# Refining an antibody Fv against a Sulfurovum reductase

A tyrosine on a helix, with acidic residues and lysines nearby, marks this site on NADPH-dependent 7-cyano-7-deazaguanine reductase from Sulfurovum sp. All structures and binding effects described here are computed predictions, not laboratory measurements.

Target sequence: MKYGEKEIQEFDINAEENFWPNEHEKNYTINIELPEFMCLCPRSGYPDFAIMKLSYVPDKKVIELKALKLYINSFMYRHISHENSANEIFDALYSQLEPKSMKLIADFNPRGNVHTVIEIDSETF

Starting Fv: VH: QVQLVQSGAEVKKPGASVKVSCKAFGYPFTYHKIHWVRQAPGQGLEWVGWILPLNGKTNYAQKFQGRVTMTRDTSISTAYMELSRLRSDDTAVYYCAREDNIDRKFDIWGQGTMVTVSS VL: DIQMTQSPSSVSASVGDRVTIACRASESVRNYLNWYQQRPGKAPQLLIYAADNLQSGVPSRFSGSGSGTDFTLTINSLQPEDFATYYCQQNRYDPTTFGGGTKLEIK

Predicted starting complex, target first:
């Protein structure tokens, strides 16, 4: 964040308390929708809003939902592009969760005749 | 096609350091842990640690904590293991191995690097 | 740390025999158990993952079974190229740990 603006405390997604053990051997999909994502356009400074849809098949860990919400909210007032925010979120969650598979859809609100949807899927790697 | 290629054999004196490289081919290097496993002559497999190239996070076996450093250079898809303050009982073949994300298996191994520590 | 105990430490068998190797974990590793073959002078190669899944390219004479703490690798109809050392590995918990190995000698 930011100087000249309210200083935002950086949230550490990497802390161990942000995760719980997965106690189940069967494969199952966790689907989470976070409809209140916001960041700032790096060129104009205007807000960009998105619905973030996270789907993953857990291996050893499951993310704690309050921690996920705080992490996503840490992007509020951060100057970052649609593509960079989606990729940064994906990489941070993927490295910490170590899931069997994960997909992130960042569905940005339309702006000026353009509707951007970013899809990142570990199964296409 | 998918492979790990390691640097050549090394002969070192006690107290020196060695740095072994492991170059990855044919897969998305940054998203798979690289493990280091060593094998002393006539002995079994001993885990040294891992690195995740995506963010450089490491985890070292307690036995090597303070003597091993694992790094990577994502621009050339290469992982490194440096072991310092070498002793004669560090003489071993050092392997790198990729951990598969889905099944947590070491499905690709490097050819091994012989490190000999002798006076 | 999870202790992995393999037995026997060595076994002699003839071509065509059925060989069974056991691996015991000091606590449950569920199905996070892998088997590797190491031929003399070569790197280990994955045979079985998740206790009972055959890695691609591995002959069907190899099979794995078990869950929790007790696991078995079976080689049906032993071939000359199966002369090697076999290792089990648990990967449920850090640090990942290997069994002490089982050396299979032909004849």
């Amino acid at each position: 964040m930011k100087y000249g603006e309210k200083e935002i405390q950086e949230f550490d997604i990497n802390a161990e308390e942000n995760f719980w053990p997965n106690e189940h051997e069967k494969n199952y999909t966790i689907n989470i929708e976070l409809p209140e994502f916001m960041c700032l356009c790096p060129r104009s400074g205007y807000p960009d809003f998105a619905i973030m849809k996270l789907s993953y098949v857990p291996d050893k860990k499951v993310i704690e939902l309050k921690a996920l919400k705080l992490y996503i909210n840490s992007f509020m007032y951060r100057h970052i592009s649609h593509e960079n925010s989606a990729n940064e979120i994906f990489d941070a969650l993927y490295s910490q969760l170590e899931p069997k598979s994960m997909k992130l859809i960042a569905d940005f609100n339309p702006r000026g005749n353009v509707h951007t949807v970013i899809e990142i899927d570990s199964e296409t790697f | 096609q998918v492979q790990l290629v390691q640097s050549g054999a090394e002969v070192k004196k006690p107290g020196a350091s060695v740095k072994v490289s492991c170059k990855a081919f044919g897969y998305p290097f940054t998203y798979h842990k690289i493990h280091w496993v060593r094998q002393a002559p006539g002995q079994g497999l001993e885990w040294v640690g891992w690195i995740l190239p995506l963010n450089g996070k490491t985890n070292y076996a307690q036995k090597f904590q303070g003597r091993v450093t694992m790094t990577r250079d994502t621009s050339i898809s290469t992982a490194y293991m440096e072991l310092s303050r070498l002793r004669s009982d560090d003489t071993a073949v050092y392997y790198c191995a990729r951990e598969d994300n889905i099944d947590r298996k070491f499905d690709i191994w490097g050819q091994g690097t012989m490190v000999t520590v002798s006076s | 740390d999870i202790q992995m105990t393999q037995s026997p430490s060595s076994v002699s068998a003839s071509v065509g025999d059925r060989v069974t190797i056991a691996c015991r974990a000091s606590e449950s590793v569920r199905n996070y158990l892998n088997w590797y073959q190491q031929r003399p002078g070569k790197a280990p190669q994955l045979l079985i993952y998740a206790a009972d899944n055959l890695q691609s390219g591995v002959p069907s004479r190899f099979s794995g079974s078990g869950s929790g703490t007790d696991f078995t690798l079976t080689i049906n109809s032993l071939q000359p190229e199966d002369f090697a050392t076999y290792y089990c590995q648990q990967n449920r918990y850090d640090p990942t740990t290997f069994g002490g190995g089982t050396k299979l000698e032909i004849k």

HC and LC denote the binder's heavy and light chains, each numbered sequentially. Initially, HC Tyr31 lies against target Asp91, Tyr94 and Phe125, while HC Lys33 and Arg104 form salt bridges with target Glu98 and Asp59, respectively. Each trial modifies the best design so far, called the template, and is compared with it.

## Trial 1: HC Leu54Ile

HC Leu54, in CDR-H2, rests against target Asp91. Isoleucine here is predicted to impair binding, so the template stands. It reaches target Tyr94 and Ser95 too, but the pose shifts and HC Lys33 loses its salt bridge, which may outweigh the added packing.

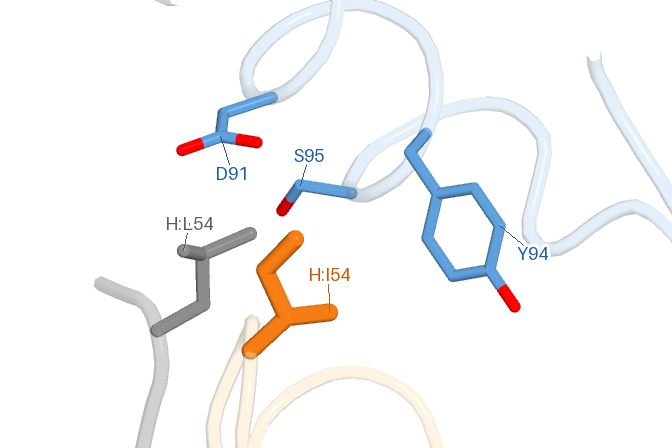
HC Leu54Ile beside target Asp91, Tyr94 and Ser95, with the old side chain gray, the new one orange and the target blue. Only one of the repeated predictions is pictured each time, with dashes for its possible hydrogen bonds; only those that persist from model to model count as bonds in the text.

## Trial 2: LC Asn91Met

LC Asn91, in CDR-L3, hydrogen-bonds through its backbone to target Lys60. With methionine, predicted binding is slightly stronger, and this becomes the template. The backbone bond persists, and the contacts do not explain the gain.

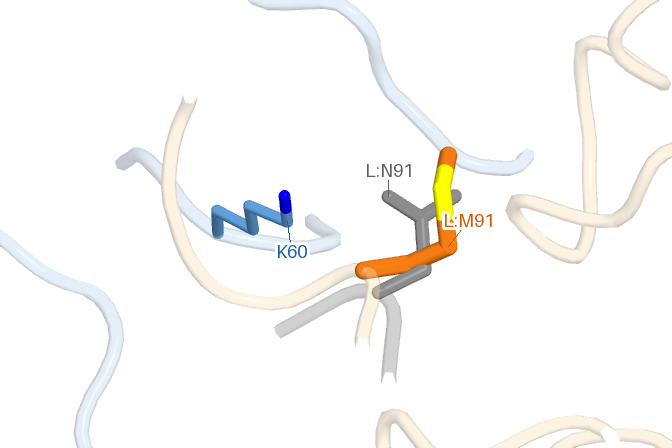
LC Asn91Met beside target Lys60.

## Trial 3: HC Thr30Lys + Ile102Arg

HC Thr30, in CDR-H1, has no stable target contact, and HC Ile102, in CDR-H3, only grazes target Lys100. The pair of substitutions is expected to enhance affinity and is kept. HC Lys30 forms a salt bridge with target Asp91, and HC Arg102 with target Glu123. Giving these carboxylates positive partners probably helps, though this trial cannot divide the credit.

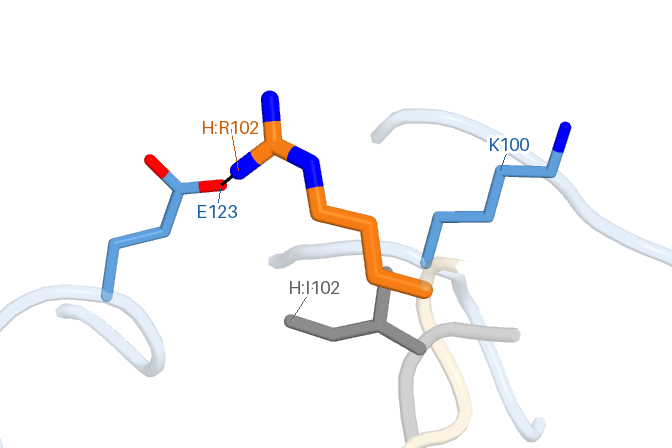
HC Ile102Arg with target Lys100 and Glu123.

## Trial 4: HC Arg102Ile

HC Arg102, paired with target Glu123, reverts to isoleucine while HC Lys30 stays. This is predicted to be deleterious, so arginine remains. Isoleucine merely brushes target Lys100, and the HC Lys30 salt bridge disappears too. The reversion isolates a contribution from arginine, which may also steady contacts elsewhere.

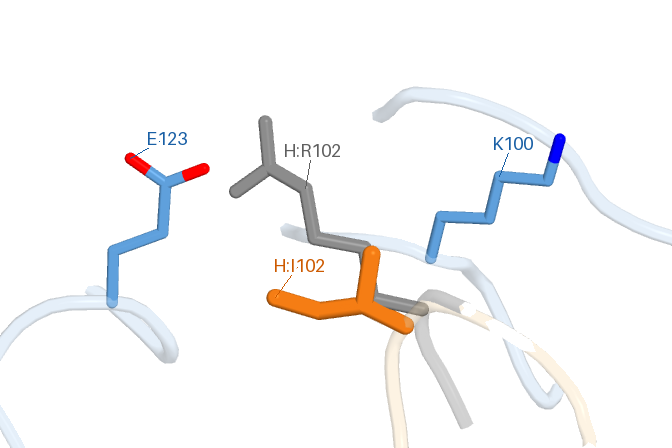
HC Arg102Ile with target Lys100 and Glu123.

## Trial 5: HC Leu54Tyr

HC Leu54 now touches target Asp91, Tyr94 and Ser95. Tyrosine is predicted to be neutral and is not adopted. In a shifted pose, its ring meets target Asp91, Ala92 and Ser95. New contacts, including HC Asn101 against target Tyr94, may offset losses such as the HC Arg102 salt bridge.

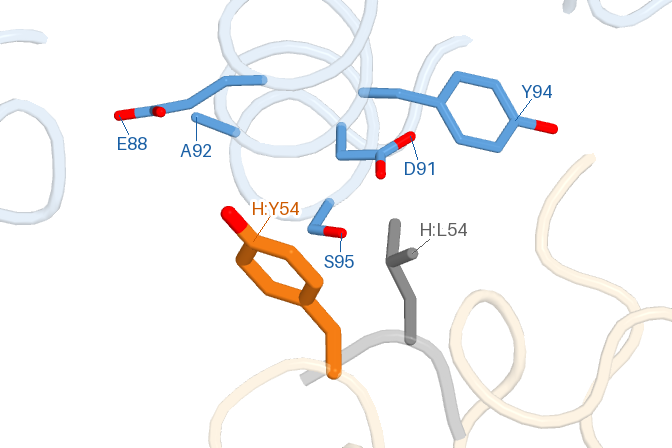
HC Leu54Tyr among target Glu88, Asp91, Ala92, Tyr94 and Ser95.

## Trial 6: HC Leu54Arg + LC Arg30Glu

HC Leu54 sits on the target helix, and LC Arg30, in CDR-L1, forms a salt bridge with target Glu25. The variant is expected to be a far weaker binder and is dropped. Its pose is too uncertain for contacts to be read. Placing glutamate near glutamate could cause repulsion, and arginine could disturb the helix packing, but neither effect is isolated.

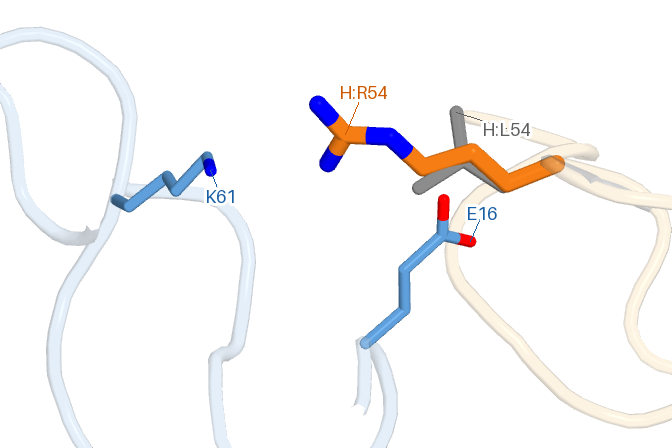
HC Leu54Arg with target Glu16 and Lys61, the old binder overlaid on the new pose.

## Trial 7: HC Lys33Arg

HC Lys33, in CDR-H1, pairs with target Glu98. Arginine leaves predicted binding about the same, and lysine stays. The salt bridge survives, suggesting that either positive side chain serves. Elsewhere, LC gains contacts while HC loses some along the helix.

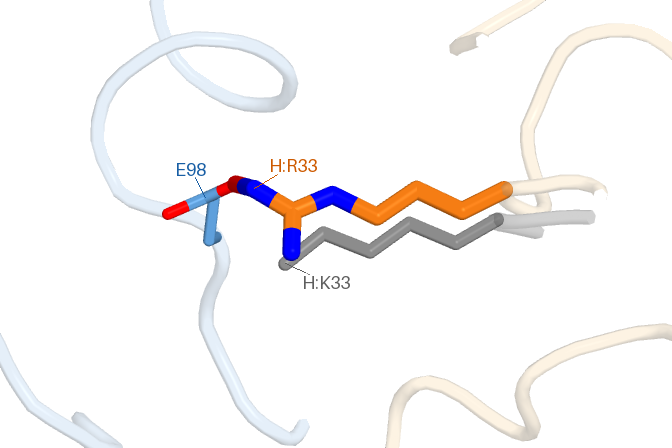
HC Lys33Arg beside target Glu98.

## Trial 8: HC Arg102Gln + LC Arg30Lys

HC Arg102 and LC Arg30 pair with target Glu123 and Glu25, respectively. Substituting both is expected to reduce affinity, leaving the template unchanged. LC Lys30 preserves its salt bridge, whereas uncharged HC Gln102 only skims target Lys100 and Glu123. Glutamine is therefore the likelier cause, though it is not tested alone.

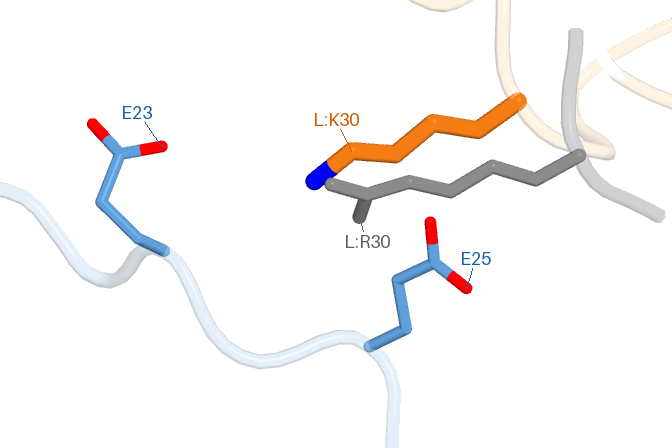
LC Arg30Lys with target Glu23 and Glu25.

## Trial 9: HC Asn101Lys + Arg102Pro

In CDR-H3, HC Asn101 lightly touches target Asp59, Pro99 and Lys100, while HC Arg102 engages target Glu123. Predicted binding is weaker with these substitutions, and neither is kept. The new lysine hydrogen-bonds to the backbone of target Pro99, and the proline rests on target Lys100. These contacts apparently cannot replace the lost charge pair, and proline may also constrain the loop.

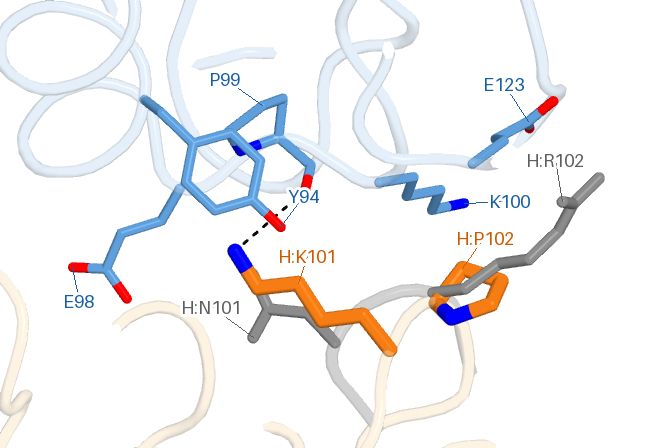
HC Asn101Lys + Arg102Pro with target Tyr94, Glu98, Pro99, Lys100 and Glu123.

## Trial 10: HC Arg102Tyr

Tyrosine replaces HC Arg102, the partner of target Glu123. The substitution is predicted to impair binding and is set aside. The ring lies against target Lys100 but cannot form a salt bridge, suggesting that bulk is no substitute for positive charge here.

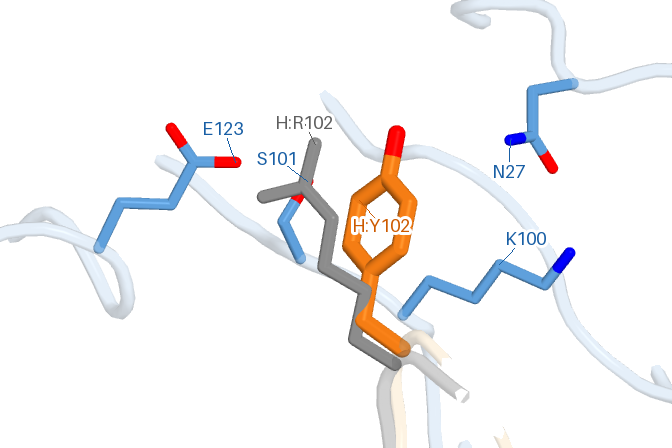
HC Arg102Tyr among target Asn27, Lys100, Ser101 and Glu123.

## Trial 11: HC Leu52Phe + Leu54Ile

In CDR-H2, HC Leu52 contacts target Ser95, and HC Leu54 contacts target Asp91, Tyr94 and Ser95. Together the substitutions are predicted to improve binding, and both enter the template. HC Phe52 spans target Tyr94, Ser95 and Glu98, while HC Ile54 covers target Asp91 and Ser95.

The broad ring plausibly covers the helix surface more fully. Isoleucine alone is unfavorable in trial 1, so its effect may depend on its neighbors, or phenylalanine may compensate for it.

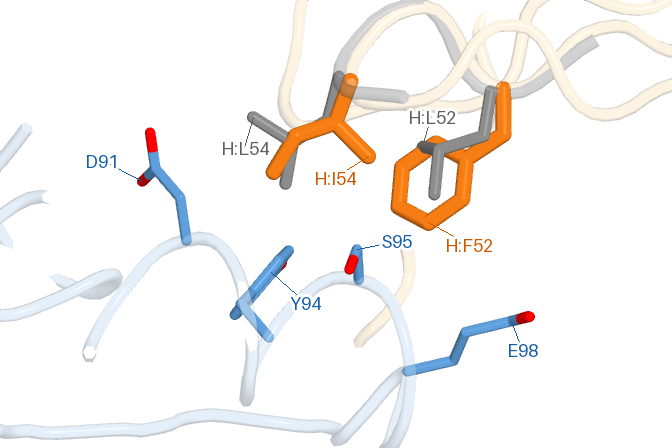
HC Leu52Phe + Leu54Ile against target Asp91, Tyr94, Ser95 and Glu98.

## Trial 12: HC Asn55Ser + Asn101Arg

HC Asn55, in CDR-H2, grazes target Ser95, and HC Asn101 now hydrogen-bonds to target Tyr94. The combination is predicted to be deleterious and is discarded. Serine remains peripheral, while arginine forms a salt bridge with target Asp59 and a hydrogen bond to the backbone of target Glu98. These added contacts leave the decline unexplained.

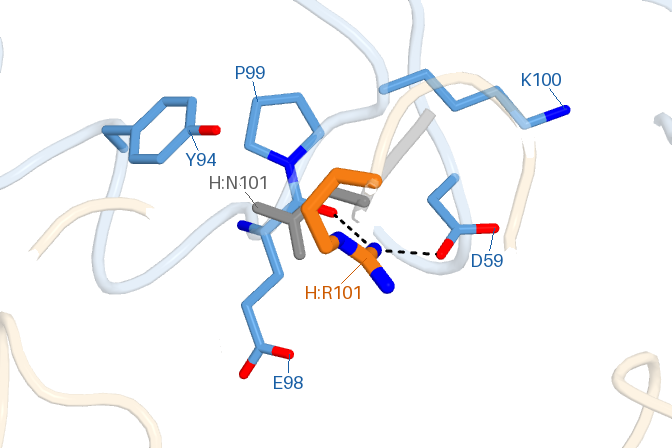
HC Asn101Arg with target Asp59, Tyr94, Glu98, Pro99 and Lys100.

## Trial 13: HC Tyr31Trp + Arg102Glu

HC Tyr31, in CDR-H1, nestles against target Phe90, Asp91, Tyr94 and Phe125 and hydrogen-bonds to that aspartate, while HC Arg102 pairs with target Glu123. Predicted binding is far weaker after the substitutions, so the template holds. No reliable pose emerges. Glutamate may repel target Glu123, and tryptophan may fit poorly in tyrosine's place, but their shares are unknown.

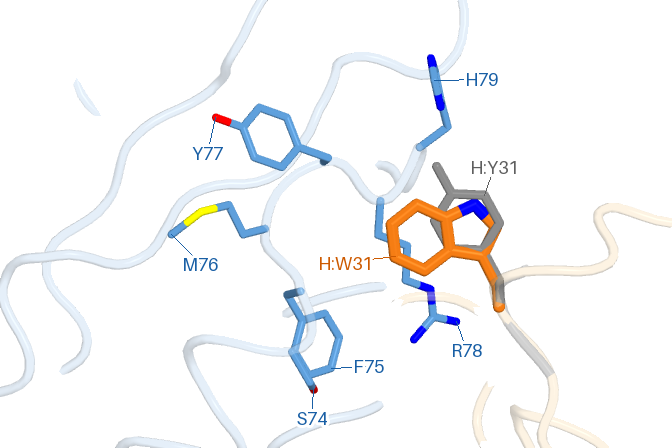
HC Tyr31Trp with target Ser74 through His79, the old binder overlaid on the new pose.

## Trial 14: LC Asp94Tyr

LC Asp94, in CDR-L3, makes only glancing contact with target Lys60 in this template. Tyrosine is predicted to be neutral and is not carried forward. It touches the lysine just as lightly, so its ring probably finds little to engage.

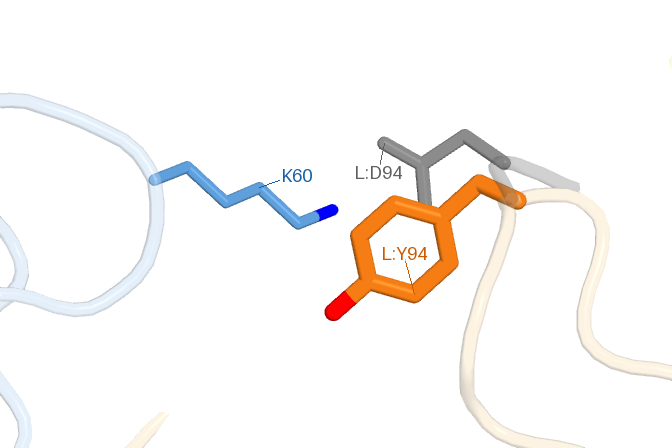
LC Asp94Tyr near target Lys60.

## Trial 15: HC Glu99Leu

HC Glu99, in CDR-H3, has no persistent target contact. Leucine is predicted to be slightly beneficial and is kept. It makes no steady contact either, although HC Arg102 now also leans on target Lys100. The effect may be indirect, perhaps from removing a negative charge that approaches target Glu98 in some earlier models.

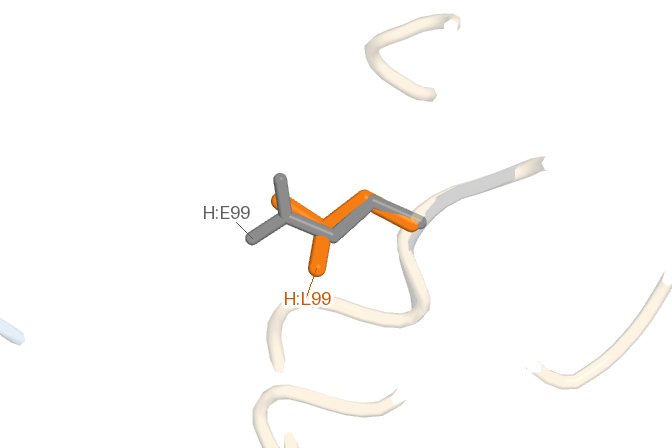
HC Glu99Leu, with no target residue near enough to draw.

## The resulting design and what the target favors

The best design carries HC Thr30Lys + Leu52Phe + Leu54Ile + Glu99Leu + Ile102Arg and LC Asn91Met. It is expected to be a far stronger binder than the starting Fv, and its interface is modelled with confidence.

Final Fv: VH: QVQLVQSGAEVKKPGASVKVSCKAFGYPFKYHKIHWVRQAPGQGLEWVGWIFPINGKTNYAQKFQGRVTMTRDTSISTAYMELSRLRSDDTAVYYCARLDNRDRKFDIWGQGTMVTVSS VL: DIQMTQSPSSVSASVGDRVTIACRASESVRNYLNWYQQRPGKAPQLLIYAADNLQSGVPSRFSGSGSGTDFTLTINSLQPEDFATYYCQQMRYDPTTFGGGTKLEIK

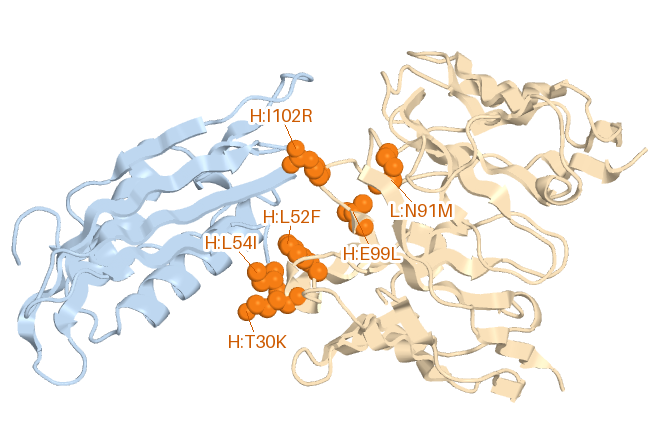
The whole final complex, with the target pale blue, the binder pale orange and the substituted side chains as orange spheres.

The predictions favor aromatic and aliphatic packing around target Tyr94. HC Tyr31, Phe52 and Ile54 cover the helix, the latter two supported only as a pair, and HC Pro28 rests on target Phe125.

Around that patch, they favor positive side chains facing the target's acids. The clearest case is HC Arg102 opposite target Glu123. HC Lys30, HC Lys33, HC Arg104 and LC Arg30 meet target Asp91, Glu98, Asp59 and Glu25, respectively, while LC Asp94 pairs with target Lys60 in the final model. HC Leu99 and LC Met91 add small predicted gains.

The predictions argue against removing the positive charge at HC position 102, and against combinations that put glutamate opposite the target's acids or a long basic residue at HC position 101. Weigh each new contact against what the rest of the interface loses.